Reshaping an antibody Fv against a Nostoc DUF433 protein

The surface covered by this Fv, on the DUF433 domain-containing protein from Nostoc, combined a helical patch of aromatic and aliphatic side chains with loops rich in basic and hydrophobic residues. Nothing here was measured: every structure and every outcome was predicted by computation.

Target sequence: MDWRQYIHSDPKILLGKPTVKGTRLSVEFLLGLFAAGWTQQQVLENYPTLSSEALRAVFTFTAECMREESLYTLPLLSEAG

Starting design: VH: QVQLVQSGAEVKKPGSSVKVSCKASGGDFIFSEVSWVRQAPGQGLEYLGYILPAEDYSNYNEKFKGRVTITADKSTSTAYMELSSLRSEDTAVYYCARNAVNKDSTASPLSVWGQGTMVTVSS VL: DVVMTQSPLSLPVTLGQPASISCRSSQSLLDENGINLLNWFQQRPGQSPRRLIYKGSTRDSGVPDRFSGSGSGTDFTLKISRVEAEDVGVYYCMQDFDYGDTFGQGTKLEIK

In silico complex, binder last:
């Protein structure tokens, strides 16, 4: 799916955090709901401006972001430029 | 049941500040959005701004930016709106409103409003 | 700035008859997902406002089915199929498409 249809960054909304278009709901906030044990149905019922397609876009966007990063073992011992 | 209870009426002099509280009960306050709206006597509704407690983020209607501060205390489930440099035209009933999100609810979320707080600005 | 314009501003209606309130926005409220970001609120005399309709046409929980919302883009209508005495009050449309939510001027519904 093309997540760019659903997710944008607007500096007037949450200081430019990725958010679902037409809402004030950030990708980070929505992922946090799932991390707190919410189901998709609970999210859609509580945030009725969302669609299931928008939530799929949240995960598609996040997965693409993770593809660009390597996993670090903690802690990182050197940050020097 | 989700409820919002606001602090009591206030009478203020021009140039002072007022801070109105809005205590939430029921629902998941942290995942809510709390908005503030005012209504001058005999007039319509005017939006002031909102806070997202989970994001620690507030945003304001540009008309009031610089004079309004909206905060929340997650531990007491209470939102606050402070308006500074008061003028007579700031005389209004101030409402808080929220989406009544609840993880365990099977019903659509409710839009819940506080009872309103009358703020009178007079010399 | 999104301007919300309601008509009529005053609406006397005979008990039991239908009522219709119009709301026009200066910009389309239809988002890229086909959702109209338009709400309707009711404020009964001496009470706080309450939401009746969101997403242009969806009734909020506990709202009687005699209330319906319709329209899309820039033109929206709230209809009450059969006005009852408890419907007296002021009705507002509100857009939440922009960061500075804006209300229409209000429509005062009265029983004549």
């Amino acid at each position: 799916m093309d997540w760019r249809q659903y997710i944008h960054s607007d500096p007037k909304i949450l200081l430019g955090k990725p958010t679902v278009k037409g809402t004030r709901l950030s990708v980070e906030f929505l992922l946090g709901l799932f991390a707190a044990g919410w189901t998709q149905q609970q999210v859609l019922e509580n945030y009725p401006t969302l669609s299931s397609e928008a939530l799929r876009a949240v995960f598609t966007f996040t997965a693409e972001c993770m593809r660009e990063e390597s996993l670090y073992t903690l802690p990182l011992l050197s940050e020097a430029g | 049941q989700v409820q919002l209870v606001q602090s009591g009426a206030e009478v203020k002099k021009p140039g002072s500040s007022v801070k109105v509280s809005c205590k939430a009960s029921g629902g998941d306050f942290i995942f809510s959005e709390v908005s503030w709206v005012r209504q001058a006597p005999g007039q319509g509704l005017e939006y002031l701004g909102y806070i997202l407690p989970a994001e620690d983020y507030s945003n304001y209607n540009e008309k009031f930016k610089g004079r309004v501060t909206i905060t929340a205390d997650k531990s007491t489930s209470t939102a606050y709106m402070e308006l500074s440099s008061l003028r007579s035209e700031d005389t209004a009933v101030y409402y808080c409103a929220r989406n009544a999100v609840n993880k365990d609810s099977t019903a659509s979320p409710l839009s819940v409003w506080g009872q309103g707080t009358m703020v009178t600005v007079s010399s | 700035d999104v301007v919300m314009t309601q008509s009529p501003l005053s609406l006397p209606v005979t008990l039991g008859q239908p009522a219709s309130i119009s709301c026009r926005s200066s910009q389309s409220l239809l988002d890229e997902n086909g959702i109209n970001l338009l709400n309707w609120f009711q404020q009964r005399p001496g009470q706080s406002p309450r939401r009746l309709i969101y997403k242009g046409s969806t009734r909020d929980s506990g709202v009687p089915d005699r209330f319906s919302g319709s329209g899309s883009g820039t033109d929206f209508t709230l209809k009450i199929s059969r006005v009852e005495a408890e419907d007296v009050g002021v009705y507002y449309c509100m857009q939440d498409f922009d960061y500075g939510d804006t209300f229409g001027q209000g429509t005062k519904l009265e029983i004549k």

Numbering is sequential along each chain and follows no antibody scheme. At the start, heavy CDR-H1 and CDR-H3 covered the region around target W38 and Y47, while CDR-H2 reached target L14 and F29. The light chain lay against the target's loops, and each chain offered an acidic side chain to target R24. Each round modified the current lead, meaning the best design up to that point.

Round 1 combined A to M at heavy position 100 with S to G at heavy position 108, and predicted binding was about the same as for the starting design. Neither alanine nor methionine kept a contact with the target, and glycine only grazed target E45, as serine had. Light I35 picked up a contact with target T49, to no evident benefit. Neither replacement was kept.

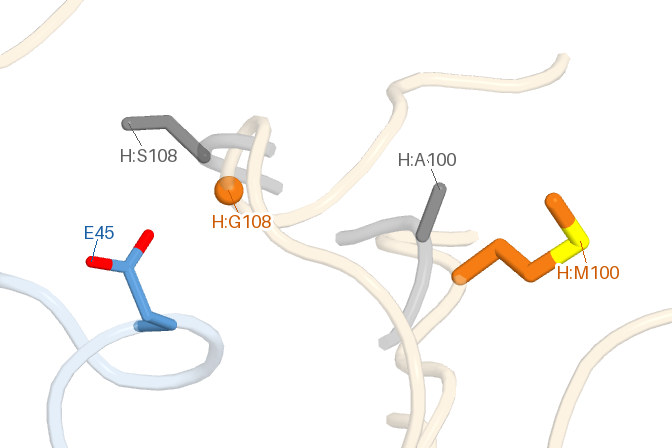
Heavy S108 to G and heavy A100 to M near target E45, with old side chains in gray, new ones in orange and target residues in blue. Each close-up shows one of several predicted models, with close polar atoms joined by dashes; the text follows the consensus of the predictions, so the two can differ.

In round 2, L to D at heavy position 52 and P to S at heavy position 109 yielded a binder predicted to grip far less firmly than the current lead. The leucine had brushed target L14 and R24, and the proline had rested against target N46. The variant could not be placed reliably on the target and was dropped. A charge beside a hydrophobic residue or a floppier CDR-H3 could have been responsible.

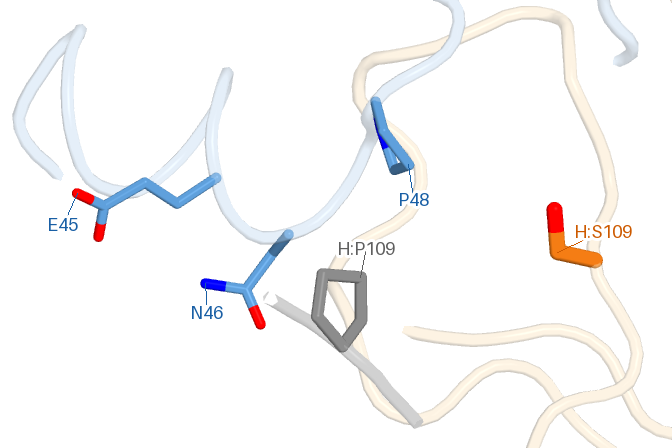
Heavy P109 to S, overlaid on the earlier pose, with target E45, N46 and P48.

Round 3 modified the binder through S to D at heavy position 111 and Y to T at light position 99, and predicted affinity fell. Heavy position 111 had no lasting target contact either way. The tyrosine had hydrogen-bonded to target D10 and lain against D10, K12 and I13. Threonine still touched the latter two and bonded to the K12 backbone, but no longer reached D10. That shorter reach was the likelier cause, though it was not tested alone. The pair was discarded.

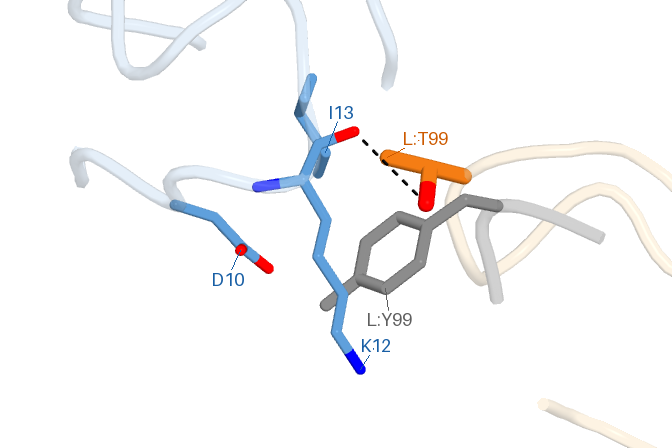
Light Y99 to T with target D10, K12 and I13.

Round 4 brought F to Y at heavy position 31, and the variant was predicted to bind more tightly than the current lead. Both rings nestled against target F29, L33 and W38, and both residues hydrogen-bonded through their backbone to target Y47. The added hydroxyl may have suited a partly exposed edge of this hydrophobic patch, but the unchanged contacts did not explain the gain. Heavy Y31 was carried forward.

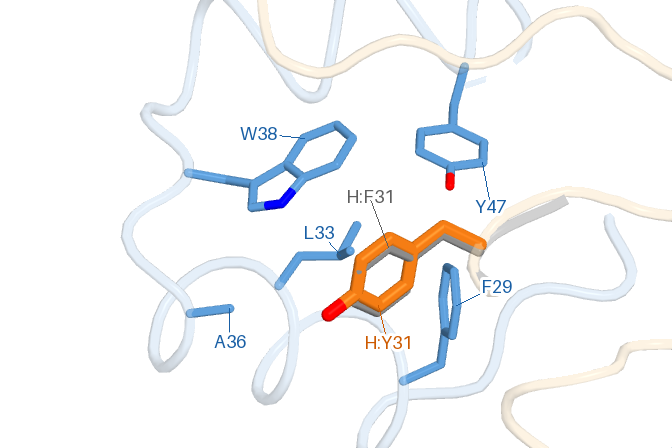
Heavy F31 to Y with target F29, L33, A36, W38 and Y47.

In round 5, L to R at light position 37 gave a binder expected to hold the target about as firmly as the current lead. Leucine had leaned on target G22 and T49. Arginine kept the T49 contact and hydrogen-bonded to the G22 backbone. The new bond may simply have offset lost packing and the cost of drawing a charged group out of water. Leucine stayed.

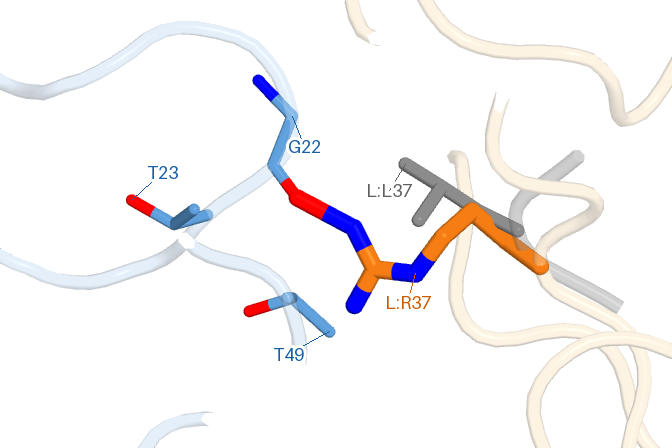
Light L37 to R with target G22, T23 and T49.

With K to G at heavy position 103 and E to S at light position 32 in round 6, computed affinity fell steeply. The lysine had lain along target W38 and Q42, bonding through its side chain to the target A36 backbone and through its own backbone to Q42. The glutamate had formed a salt bridge with target K21. No trustworthy bound arrangement emerged for the variant, and this round could not divide the blame. Neither replacement was retained.

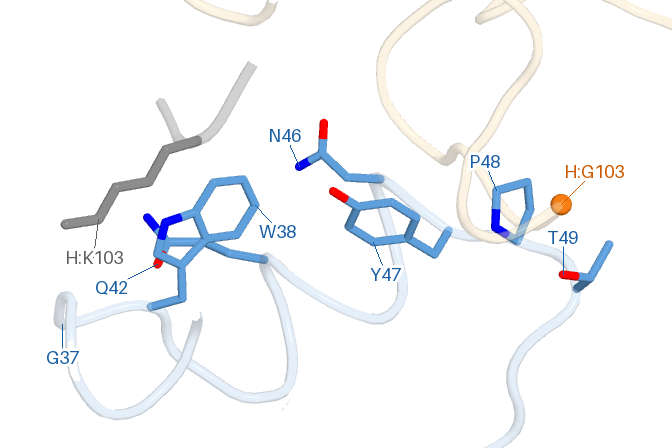
Heavy K103 to G, overlaid on the earlier pose, with target residues including G37, W38, Q42 and N46.

Round 7 paired E to I at light position 32 with G to T at light position 100, and predicted binding was tighter than for the current lead. Isoleucine gave up the salt bridge to target K21 for glancing contacts with target Q5, Y6 and K21. Threonine just reached target R24, where glycine had made no stable contact. Exposed salt bridges are often worth little, and threonine may have steadied CDR-L3, but such faint contacts did not settle which replacement helped. Both were carried forward.

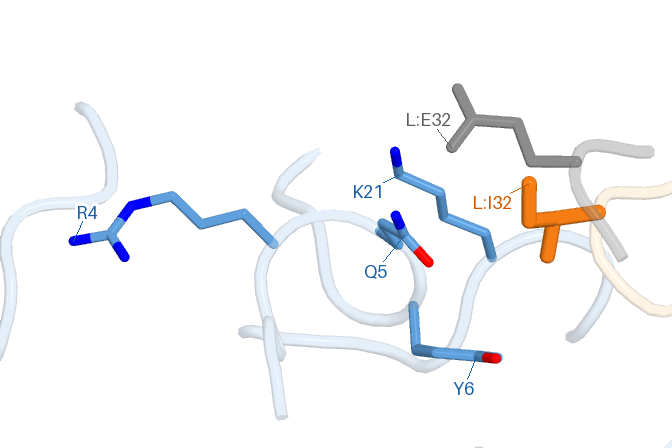
Light E32 to I with target R4, Q5, Y6 and K21.

In round 8, K to T at heavy position 103 produced a binder predicted to grip far less firmly than the current lead. As in round 6, the variant had no dependable position on the target, but this time one replacement sufficed. A short, branched threonine presumably could not stretch along target W38 and Q42 to the A36 backbone, and glycine would have had the same problem. Lysine stayed.

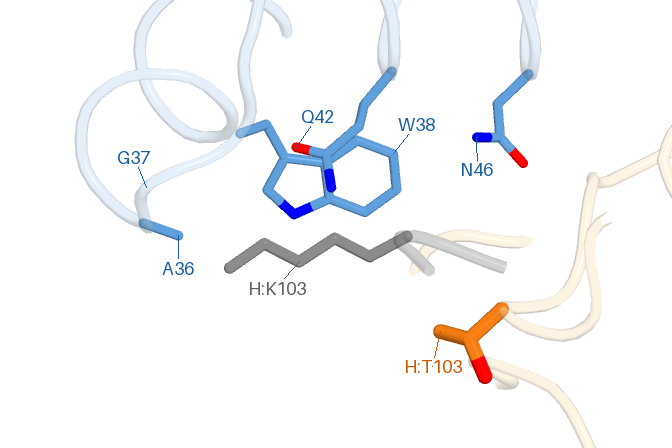
Heavy K103 to T, overlaid on the earlier pose, with target A36, G37, W38, Q42 and N46.

Round 9 changed Y to R at heavy position 50, and modelled affinity fell. The tyrosine had rested against target R24. Arginine still touched that residue, but brought two positive charges together. Nearby, heavy L52 shifted from target L14 to F29, and heavy E55 also met F29 while leaving its unfavorable neighbor, target E28. Repulsion and loss of the ring were both plausible causes, and the replacement was dropped.

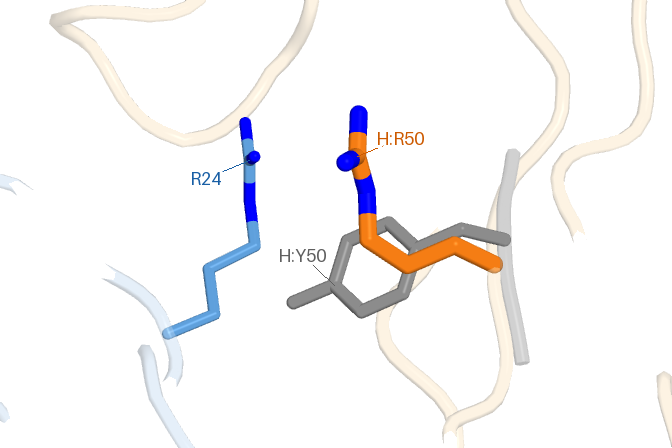
Heavy Y50 to R with target R24.

Round 10 put Y to L at heavy position 57 together with V to H at heavy position 101, which left predicted binding far looser than in the current lead. The tyrosine had covered target L14 and L15 and hydrogen-bonded to the L14 backbone, while the valine had sat against target W38, N46 and Y47. The new contacts were too uncertain to read. Leucine lacks a hydroxyl, and histidine is larger and more polar than valine, so either could have hurt. Both were discarded.

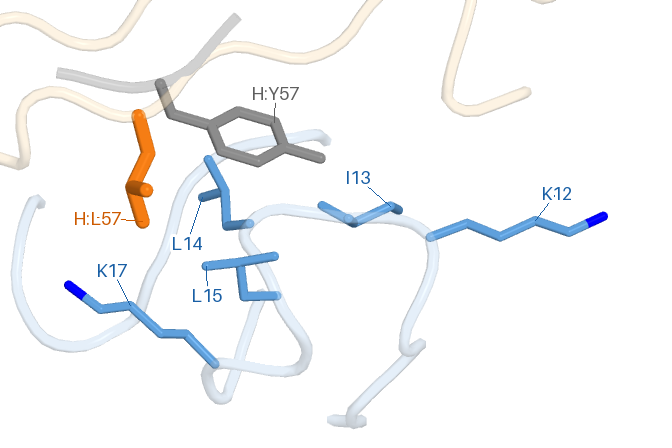
Heavy Y57 to L with target K12, I13, L14, L15 and K17.

In round 11, V to I at heavy position 101 and D to Q at light position 31 yielded a binder predicted to grip more firmly than the current lead. Isoleucine stayed against target N46 and Y47, though no longer against W38. The aspartate had skimmed target T49, whereas glutamine skimmed target K21 and G22, and light N33 lost a hydrogen bond to target S51. The contacts offered no clear reason for the gain, although a snugger fit from the extra carbon or removal of the charge might have contributed. Both replacements were carried forward.

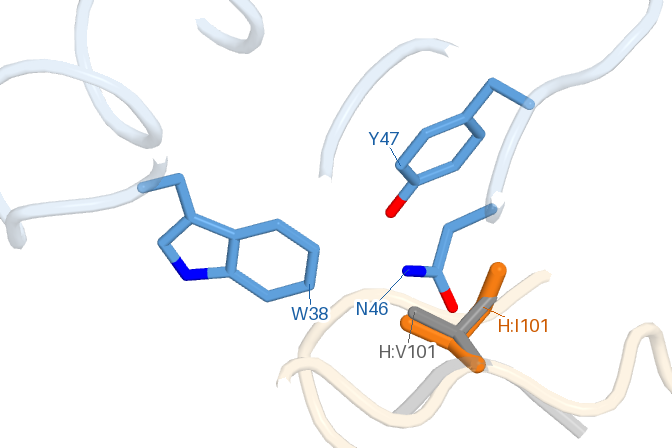
Heavy V101 to I with target W38, N46 and Y47.

Through L to I at heavy position 52 and I to F at heavy position 101, round 12 sent predicted affinity sharply down. The leucine had touched target L14, and the isoleucine at position 101 had fitted against target N46 and Y47. The variant found no convincing placement and was set aside. A phenyl ring may have been too bulky there, but the altered branching at position 52 could also have mattered, since both variants that replaced this leucine fared badly.

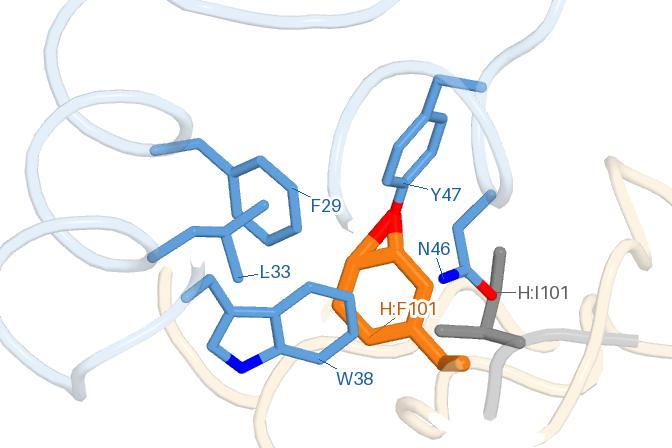
Heavy I101 to F with target F29, L33, W38, N46 and Y47.

Round 13 brought Y to M at heavy position 57 and I to S at heavy position 101, a combination modelled as far looser than the current lead. Methionine still covered target L14 and L15 but lost the hydrogen bond to the L14 backbone. Serine only grazed target W38, N46 and Y47. Other contacts shifted too: heavy Y31 traded target F29 for A36, heavy E55 left target L14, and light I32 came off target Y6. New hydrogen bonds from heavy Y47 to target R24 and from heavy E55 to the target F29 backbone apparently did not compensate. Neither replacement was kept.

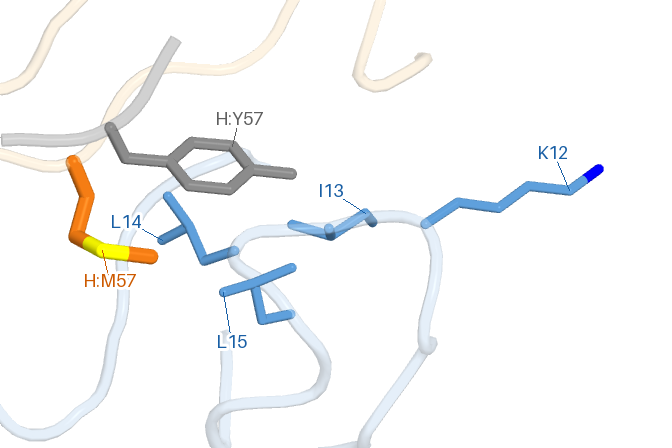
Heavy Y57 to M with target K12, I13, L14 and L15.

In round 14, D to L at heavy position 104 and Y to V at light position 54 gave a binder expected to hold on less firmly than the current lead. Leucine lost the aspartate's marginal contact with target Q42. The tyrosine, a framework residue, had lain against target P48, and valine fell short of it. Aromatic rings pair well with proline, making this the more obvious suspect, though it was not isolated. The current lead stood.

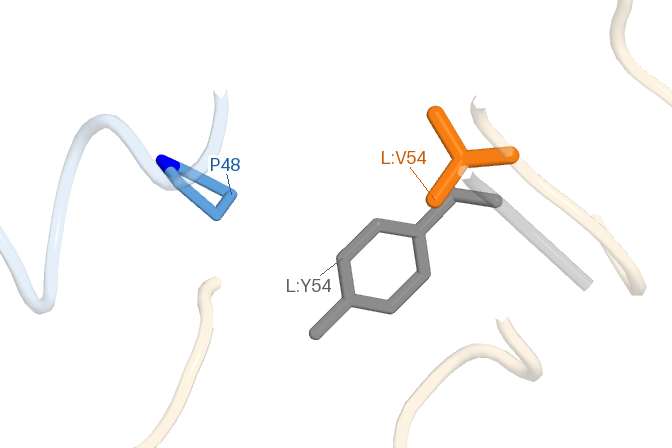
Light Y54 to V with target P48.

Round 15 modified the binder through Y to D at heavy position 50, and computed affinity fell a long way. Aspartate formed a salt bridge with target R24 in place of the ring's packing. However, heavy E33 lost its own packing against R24, heavy L52 and E55 moved from target L14 to F29, and heavy I101 picked up target W38. Since both charges had now done worse here, with a similar CDR-H2 shift, the ring's shape likely mattered more than charge pairing. Tyrosine stayed.

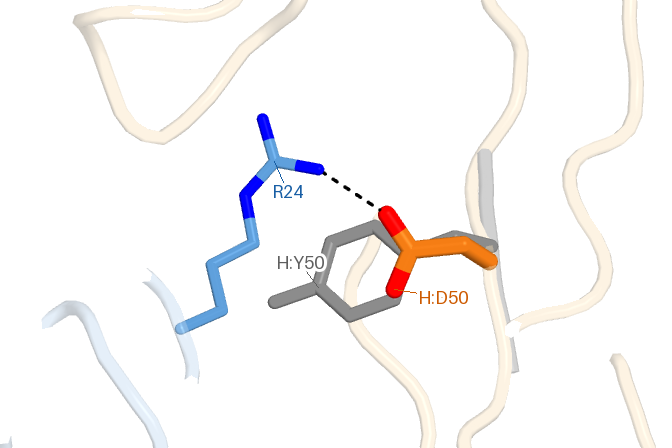
Heavy Y50 to D with target R24.

Round 16 introduced E to A at heavy position 33, and the variant was predicted to bind far more loosely than the current lead. Glutamate had both pressed against target R24 and formed a salt bridge with it, whereas alanine kept no contact with the target. As a lone replacement, it pointed fairly directly to the value of that pairing, and it was not kept.

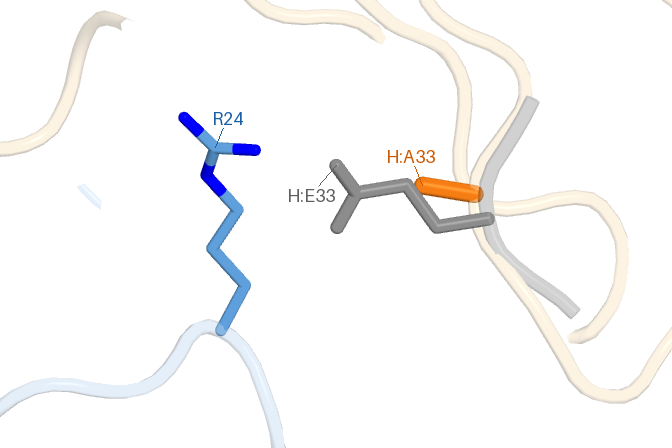
Heavy E33 to A with target R24.

The best design overall was the one from round 11, carrying heavy Y31 and I101 and light Q31, I32 and T100. It was predicted to bind far better than the start, and its interface was modelled with confidence.

Final design: VH: QVQLVQSGAEVKKPGSSVKVSCKASGGDFIYSEVSWVRQAPGQGLEYLGYILPAEDYSNYNEKFKGRVTITADKSTSTAYMELSSLRSEDTAVYYCARNAINKDSTASPLSVWGQGTMVTVSS VL: DVVMTQSPLSLPVTLGQPASISCRSSQSLLQINGINLLNWFQQRPGQSPRRLIYKGSTRDSGVPDRFSGSGSGTDFTLKISRVEAEDVGVYYCMQDFDYTDTFGQGTKLEIK

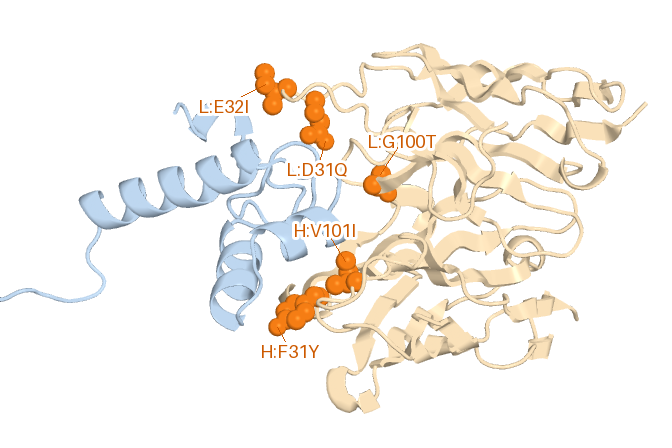
The whole final complex, with the target in pale blue, the binder in pale orange and side chains that differ from the start as orange spheres.

Taken together, the predictions favored a binder that surrounded target R24 with an acid at heavy position 33 and an aromatic ring at heavy position 50, alongside light D101, which was never varied. On the helical patch they favored tyrosine at heavy position 31 and the long lysine at heavy position 103. With less certainty, because the replacements came in pairs, they favored a medium-sized aliphatic residue at heavy position 101, leucine at heavy position 52, and tyrosines at heavy position 57 and light positions 54 and 99 against the target's loops. Light positions 31, 32, 37 and 100 and heavy positions 100 and 108 had room for change. The clearest things to avoid were removing the acid at heavy position 33, putting either charge at heavy position 50 and shortening heavy K103, with bulky or polar residues at heavy position 101 also suspect.